# Designing a minibinder against a PAC2 family protein

The binder covers a surface of a PAC2 family protein where a helix bearing aromatic and charged side chains runs beside several loops.

Target sequence: MELRFLNKPEMSKPRMLVGLPGMGMVARTTINYFMEFLEPELFADIPMPYLSPSIAFFEKGLVVPIDREISPFKFYYSQKENIILFSGDIQFGYVSKDNELALKILEAAELCGVDIIYTVIATHVQKYVEEPEVFGVATSPELLRFLGSRGVKIADGSLKISGVNGLVIEYALRKGINGIALLSETAFPEALDIKACHAGIKKVSGLLGIDIDLSRIETEAKRFDEGFKKYLKDIQEKKRKEEDLGYIG

Starting binder, 88 residues: SEEARRVRELMQKLYELLIEYGEVTPEAKAIIKQLKNVGDEYSLEIVLTPDDDGDPERQDIAVVIKNKDGKIVSFIYRNVARVEEDLN

In silico complex, binder last:
């Protein structure tokens, strides 16, 4: 992997927010929400040319060349908020590449003089939670006290965070960079959980001191809530009717 | 698991398409077909119900993924243009 700088913005101890796909899509959705709000400028990437599609196109007997430049890992900077947003389109899901990517993100953080790295991810809970809790982990006891002073509960006991969204926090510690991961509760680990995303975005924006407009995601979270409750009610009523009729057949 | 990763990818793409277009496009239908065939660890259920405001050209769609134990592990709920065909 090779880090490529496209621009060199003037930065003084910027914060960094990292998001790649994962459980409940919380990390990726958080980064996308900040991207829409801040409209930051692209300044660096990590190109992956070997990820181009394993397919060739032909039309009327002729080769139709396609774009083979693939750049799934991008760094954006917002001067107004002095924050770097790292947006990842994929995770590899195997140790050699996930670790290499995390180290490359930290290389960029070091070169830019990053003061602190944030990630926002999910933690799985068994029951649907109307108001998801957000827990915190950090690279130092001082940051745990900061989280507590801001009303963030500290994650209890032993915890594993799989993938790059967690690895960047460990590598931040190893390089003497501050790190915080926030974990939003989700009952829907296998897809987008807009309720968990809303909880995470609200908490991290508060920690960052960025007054982000939450109205759109609040509306979406409310629609999700109402739709899920309606679905459960309809299923319960259908099941009751089947029980009243089914053992006659 | 590989099936779990695939379900997450397909559900995310489906959600984005439903938001962007407000209808079940040919691409969305292709994703629904892929979800039906992802493997044996998950089941797909699609529920279409009348629009809450009574618009005959609109419907609510619920896309539900359950694991082997019948627990809902993924859920989409959107208002979309009326669908003429059975998506199940």
């Amino acid at each position: 992997m090779e880090l490529r700088f496209l621009n060199k913005p003037e930065m003084s101890k910027p914060r960094m927010l990292v998001g790649l796909p994962g459980m409940g899509m919380v990390a990726r959705t958080t980064i996308n929400y900040f991207m829409e709000f801040l409209e930051p400028e692209l300044f660096a990437d990590i190109p992956m040319p070997y990820l181009s599609p394993s397919i060739a196109f032909f039309e009327k007997g002729l080769v139709v060349p396609i774009d083979r430049e693939i750049s799934p890992f991008k760094f954006y900077y917002s001067q107004k908020e002095n924050i770097i947003l790292f947006s990842g389109d994929i995770q590899f899901g195997y140790v050699s590449k996930d670790n290499e990517l995390a180290l490359k993100i930290l290389e960029a953080a070091e070169l830019c003089g990053v003061d602190i790295i944030y990630t926002v991810i999910a933690t799985h809970v068994q029951k649907y939670v109307e108001e998801p809790e957000v827990f915190g982990v950090a690279t130092s006891p001082e940051l745990l006290r900061f989280l507590g002073s801001r009303g963030v509960k500290i994650a209890d006991g032993s915890l594993k965070i799989s993938g790059v969204n967690g690895l960047v926090i460990e590598y931040a510690l190893r390089k003497g960079i501050n790190g915080i991961a926030l974990l939003s509760e989700t009952a829907f680990p296998e897809a987008l959980d807009i309720k968990a995303c809303h909880a995470g975005i609200k908490k991290v924006s508060g920690l960052l001191g960025i007054d982000i407009d939450l109205s759109r995601i609040e509306t979406e979270a409310k629609r999700f809530d109402e739709g899920f409750k309606k679905y459960l009610k309809d299923i319960q009523e259908k099941k009751r009717k089947e029980e009243d009729l089914g053992y006659i057949g | 698991s590989e099936e779990a990763r695939r379900v997450r990818e397909l559900m995310q793409k489906l959600y984005e398409l439903l938001i962007e277009y407000g209808e079940v496009t040919p691409e969305a239908k292709a994703i629904i077909k892929q979800l039906k065939n992802v493997g044996d660890e998950y089941s797909l259920e699609i529920v279409l119900t009348p629009d809450d405001d009574g618009d005959p050209e609109r419907q609510d769609i619920a896309v539900v993924i359950k694991n082997k134990d019948g627990k809902i592990v993924s859920f989409i709920y959107r208002n979309v243009a009326r669908v003429e065909e059975d998506l199940n």

The binder's first helix and third strand meet the target loop around E190, while its sheet lies against the target helix carrying F224, F228 and Y231. All structures and outcomes here are computed, and none has been checked by experiment.

## V7I, F75K and R78K

With these replacements, the predicted interface becomes far weaker. No reliable pose emerges. Binder F75, on the third strand, normally rests against target F224, G227, F228 and Y231, where lysine's charge is plausibly unwelcome, though V7I and R78K could also contribute.

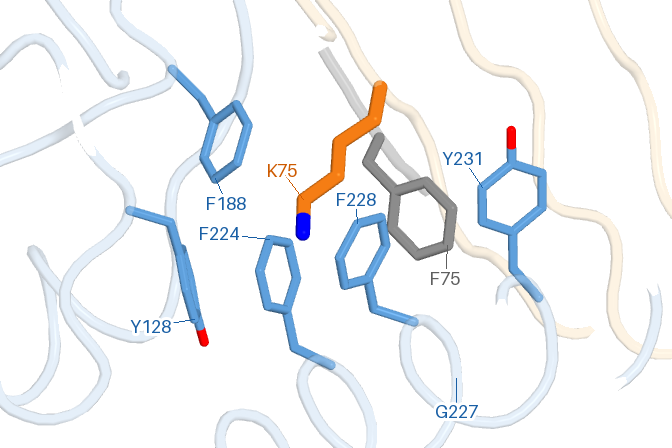
F75K beside target F188, F224, F228 and Y231, with the old side chain gray, the new one orange and target residues blue. In every panel, a dashed line is a polar contact in that particular model; the discussion ignores those that don't recur across predictions.

## I72V

The I72V form is predicted to grip about as tightly as the working design, still the starting sequence. This shorter loop residue keeps target F188 and F228 but loses Y231, which gains a possibly compensating hydrogen bond from binder K66.

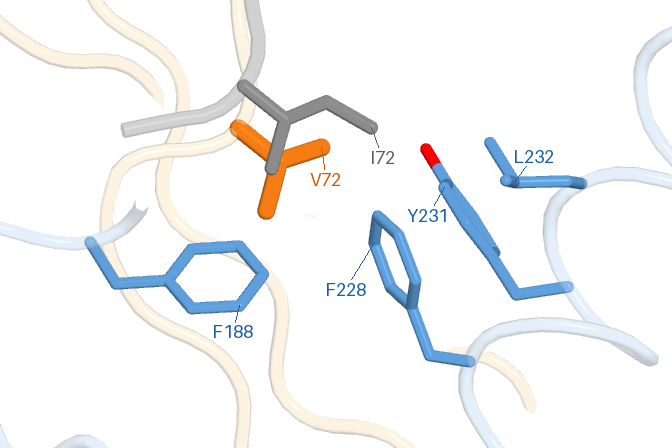
I72V near target F188, F228 and Y231.

## V7K, Q12F and F75L

This variant is expected to bind far less strongly. Binder F75 loses its ring, Q12 beside target M25 gains one, and V7 near target E190 becomes charged. Without a dependable pose, their effects cannot be separated.

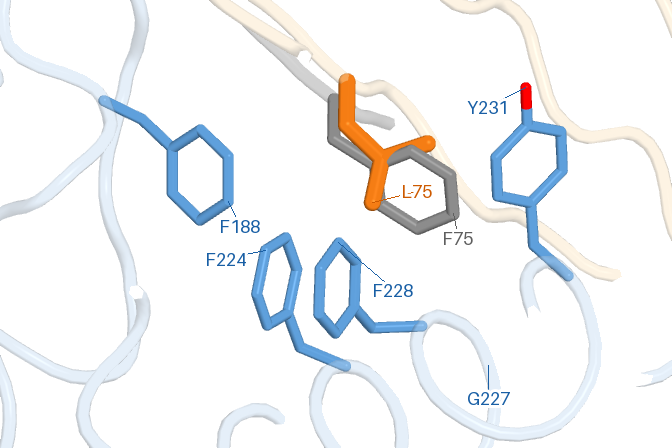
F75L with target F188, F224, F228 and Y231.

## A4Y, Q12F and F75Y

Relative to the working design, these replacements make a far poorer predicted binder. Again the pose is uncertain. Tyrosine's hydroxyl may suit the target's aromatic patch badly, but the new rings on the binder's first helix could equally be responsible.

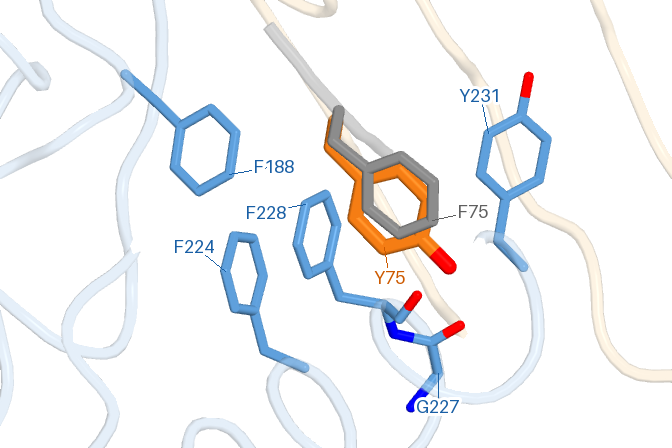
F75Y with target F188, F224, F228 and Y231.

## K13Q

Predicted binding is essentially flat. Neither lysine nor glutamine at this helix position makes lasting contact with the target, which probably explains the indifference.

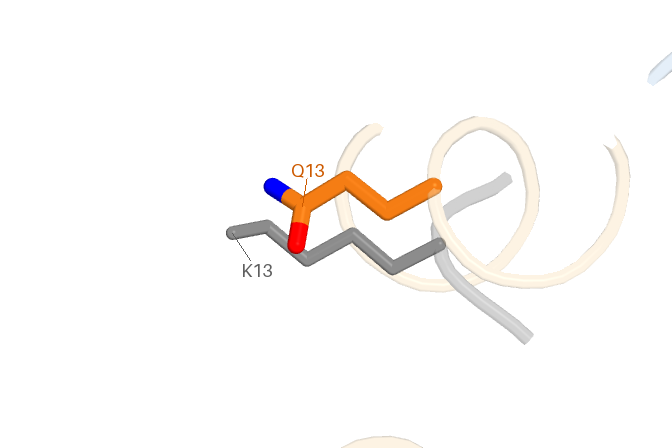
K13Q, with no target residue close enough to draw.

## Y15Q, K71E and S74N

The computed effect is roughly neutral. Binder position 15 loses target L192 and E220, position 71 loses its hydrogen bonding to target Q126, and Q12 leaves target M25. Perhaps in compensation, binder N74 hydrogen-bonds to the target's E190 backbone and touches A191, while binder R78 pairs with target E220. The starting sequence remains the working design.

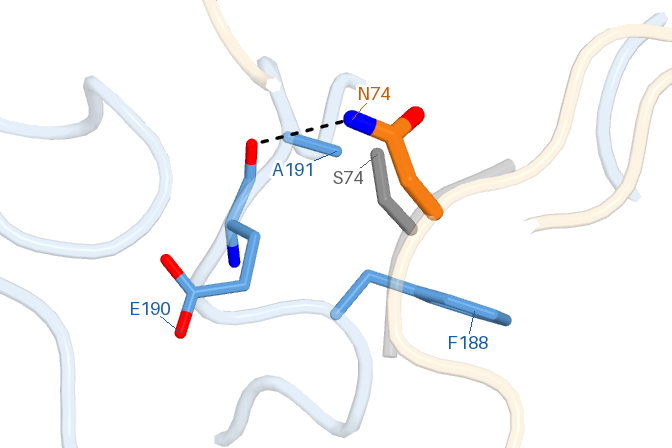
S74N near target F188, E190 and A191.

## S74G

Under S74G, the modelled interface becomes far stronger. Like serine, glycine on the third strand only grazes target F188, E190 and A191. The gains lie elsewhere: binder R8 reaches target G22 and hydrogen-bonds to the P189 backbone, and binder Y42 hydrogen-bonds to target E190. Removing the side chain may let the target loop settle closer. S74G joins the working design.

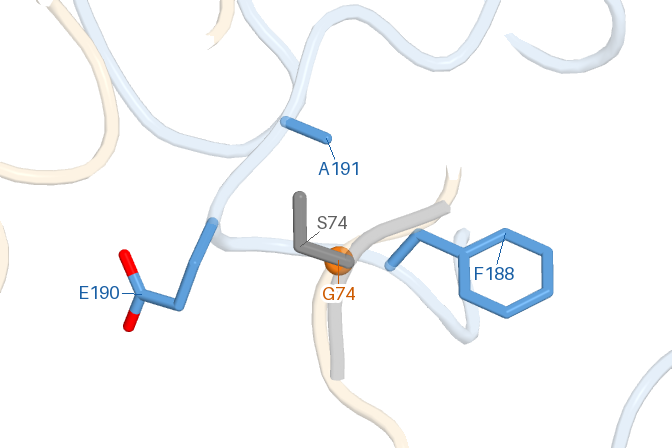
S74G near target F188, E190 and A191.

## Y15F, V73A and R78K

This form is predicted to grip less tightly than the new working design. Binder F15 keeps target L192, and K78 gains a salt bridge to target E220 while staying near the like-charged R223. However, binder A73 keeps its backbone bond to target E190 but no longer covers P189, and binder Y77 loses its hydrogen bond to target K230. Those losses may outweigh the gain.

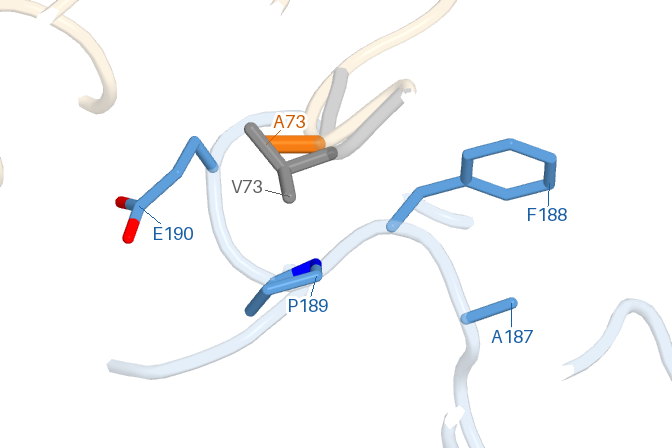
V73A beside target F188, P189 and E190.

## A4H, M11W and Y42M

The variant is expected to bind far less strongly. Binder H4 gains a hydrogen bond to target E190, and W11 extends from target A191 to L192, while methionine on the first strand cannot make Y42's hydrogen bond to E190. That loss or crowding by tryptophan may matter, but the contacts hardly explain so large a drop.

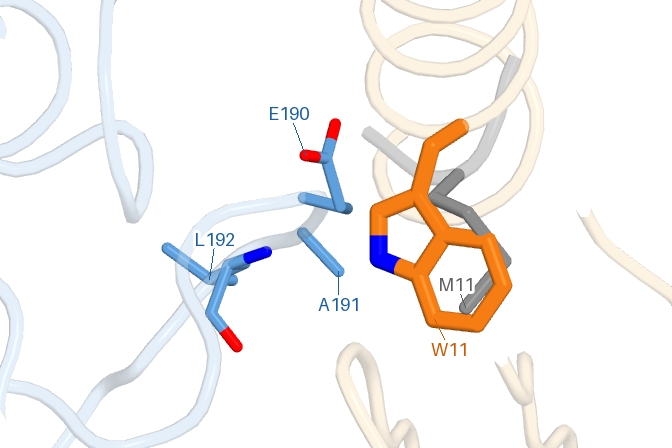
M11W beside target E190, A191 and L192.

## E45D

E45D yields a roughly equivalent predicted binder. The shorter acid on the first strand gives up its hydrogen bond to target Y231, suggesting that this bond contributes little.

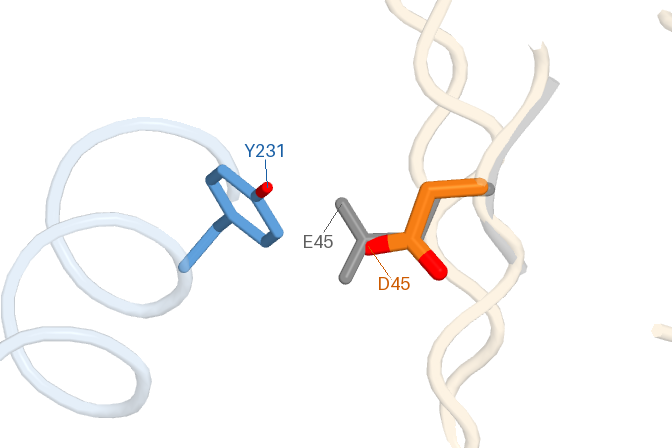
E45D near target Y231.

## Q12H, Y15R and D52R

Predicted binding goes up. Binder H12 stays against target M25. Binder R15 keeps target L192 and adds a salt bridge to E220, a natural fit for arginine's long stem and charged tip. In a binder loop, R52 pairs with target E226, whereas D52 paired with K230; binder D60 and Y77 also let go of K230. No replacement can be credited alone, and all three join the working design.

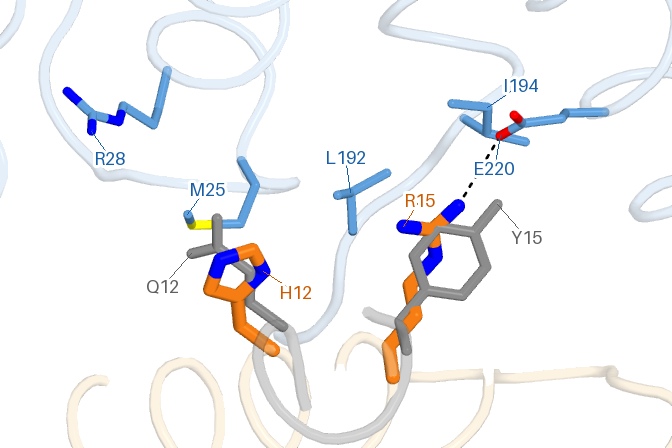
Y15R and Q12H near target M25, L192 and E220.

## F75K

Made alone, F75K is strongly unfavorable for predicted binding. Binder F75 contacts target F188, F224, G227, F228 and Y231, and lysine leaves no trustworthy pose. This replacement is therefore sufficient to disrupt the model, probably by putting a charge where a nonpolar ring fits.

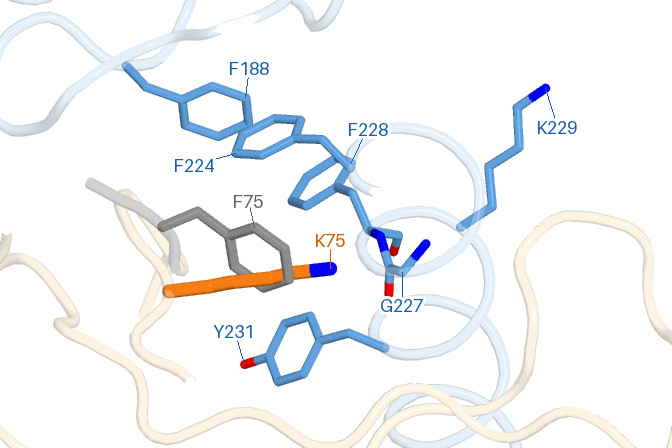
F75K laid onto the earlier design's pose, among target F188, F224, F228 and Y231.

## I72V

In the current working design, I72V leaves the predicted interface about as strong. Valine again keeps target F188 and F228 and gives up Y231, to which binder K66 hydrogen-bonds. Isoleucine stays.

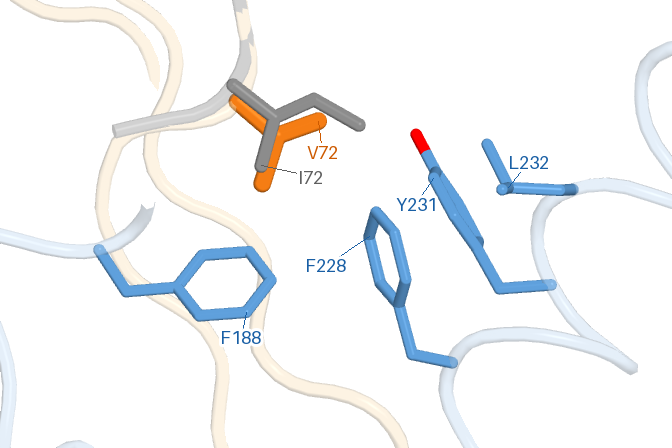
I72V near target F188, F228 and Y231.

## R8Q, R15Y and R78A

This form grips less tightly in the prediction. Binder Q8 hydrogen-bonds to target E190 and the P189 backbone, but lacks arginine's salt bridge and its reach to G22, M23 and M25. Binder Y15 trades the target E220 salt bridge for a hydrogen bond. A78 removes a likely repulsion from target R223, apparently too little to compensate.

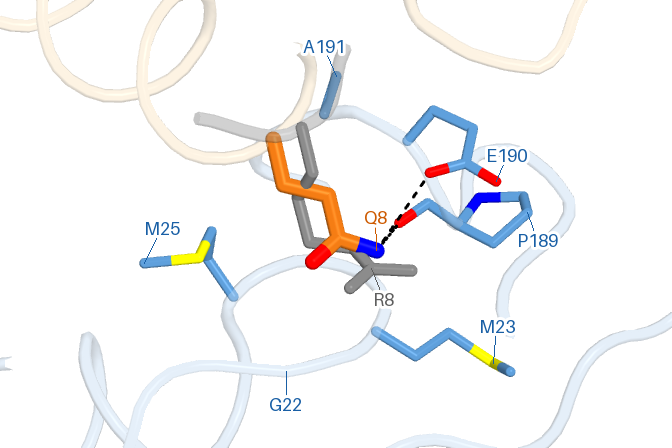
R8Q near target G22, M25, P189 and E190.

## A4G, R8M and V64I

The variant is predicted to bind far less strongly. Binder M8 still touches target G22, M25 and E190 but loses arginine's polar bonds. Binder I64 keeps target Y231, while V47 loses it. Glycine at binder position 4 still skims target E190 and may loosen the helix. The lost polar bonds are a plausible cause, though not an isolated one.

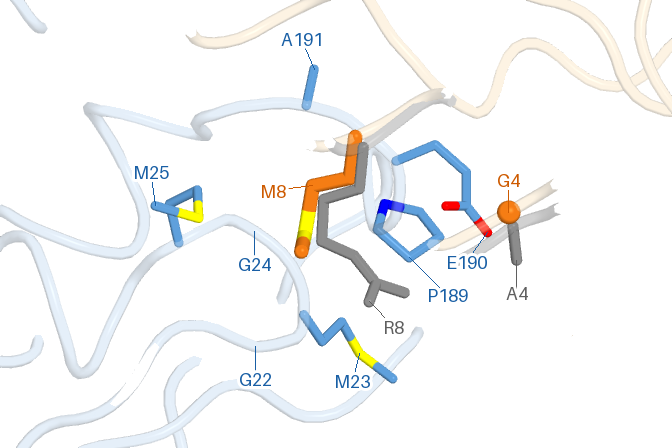
R8M and A4G near target G22, M25, P189 and E190.

## R15Y, Y42H and F75I

These replacements make a far poorer predicted binder. Binder Y15 loses the target E220 salt bridge, H42 hydrogen-bonds to target E190 without lying against it, and I75 keeps its aromatic neighbors but misses target G227. Binder R8 also leaves target M23 and M25, and I72 leaves F228, suggesting a generally looser fit.

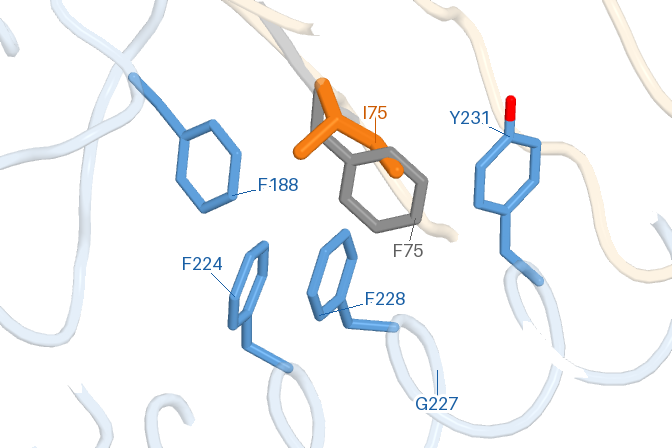
F75I among target F188, F224, G227, F228 and Y231.

## What the target wants

The best design carries Q12H, Y15R, D52R and S74G. It has a confidently modelled interface and far better predicted binding than the start.

Final binder: SEEARRVRELMHKLRELLIEYGEVTPEAKAIIKQLKNVGDEYSLEIVLTPDRDGDPERQDIAVVIKNKDGKIVGFIYRNVARVEEDLN

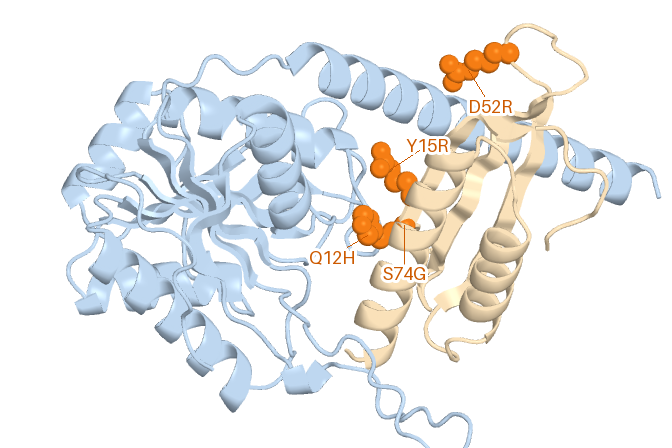
The final complex, with the target pale blue, the binder pale orange and the changed side chains as orange spheres.

The predictions favor phenylalanine at binder position 75, against target F188, F224, G227, F228 and Y231. Every design replacing it fares far worse, although only lysine is tested alone. Beside it, binder position 72 accepts isoleucine or valine.

At the target's E190 loop, they favor glycine at binder position 74, the clearest single gain. Combined replacements also support keeping binder R8 for its salt bridge and reach, Y42 for hydrogen bonding and packing, and V73 for covering target P189. Arginines at binder positions 15 and 52, facing target E220 and E226, are favored as a group with H12.

Binder K13Q and E45D appear harmless. The changes to avoid are a charge at binder position 75 and, less certainly, removing the charge at 8 or adding bulky rings to the first helix.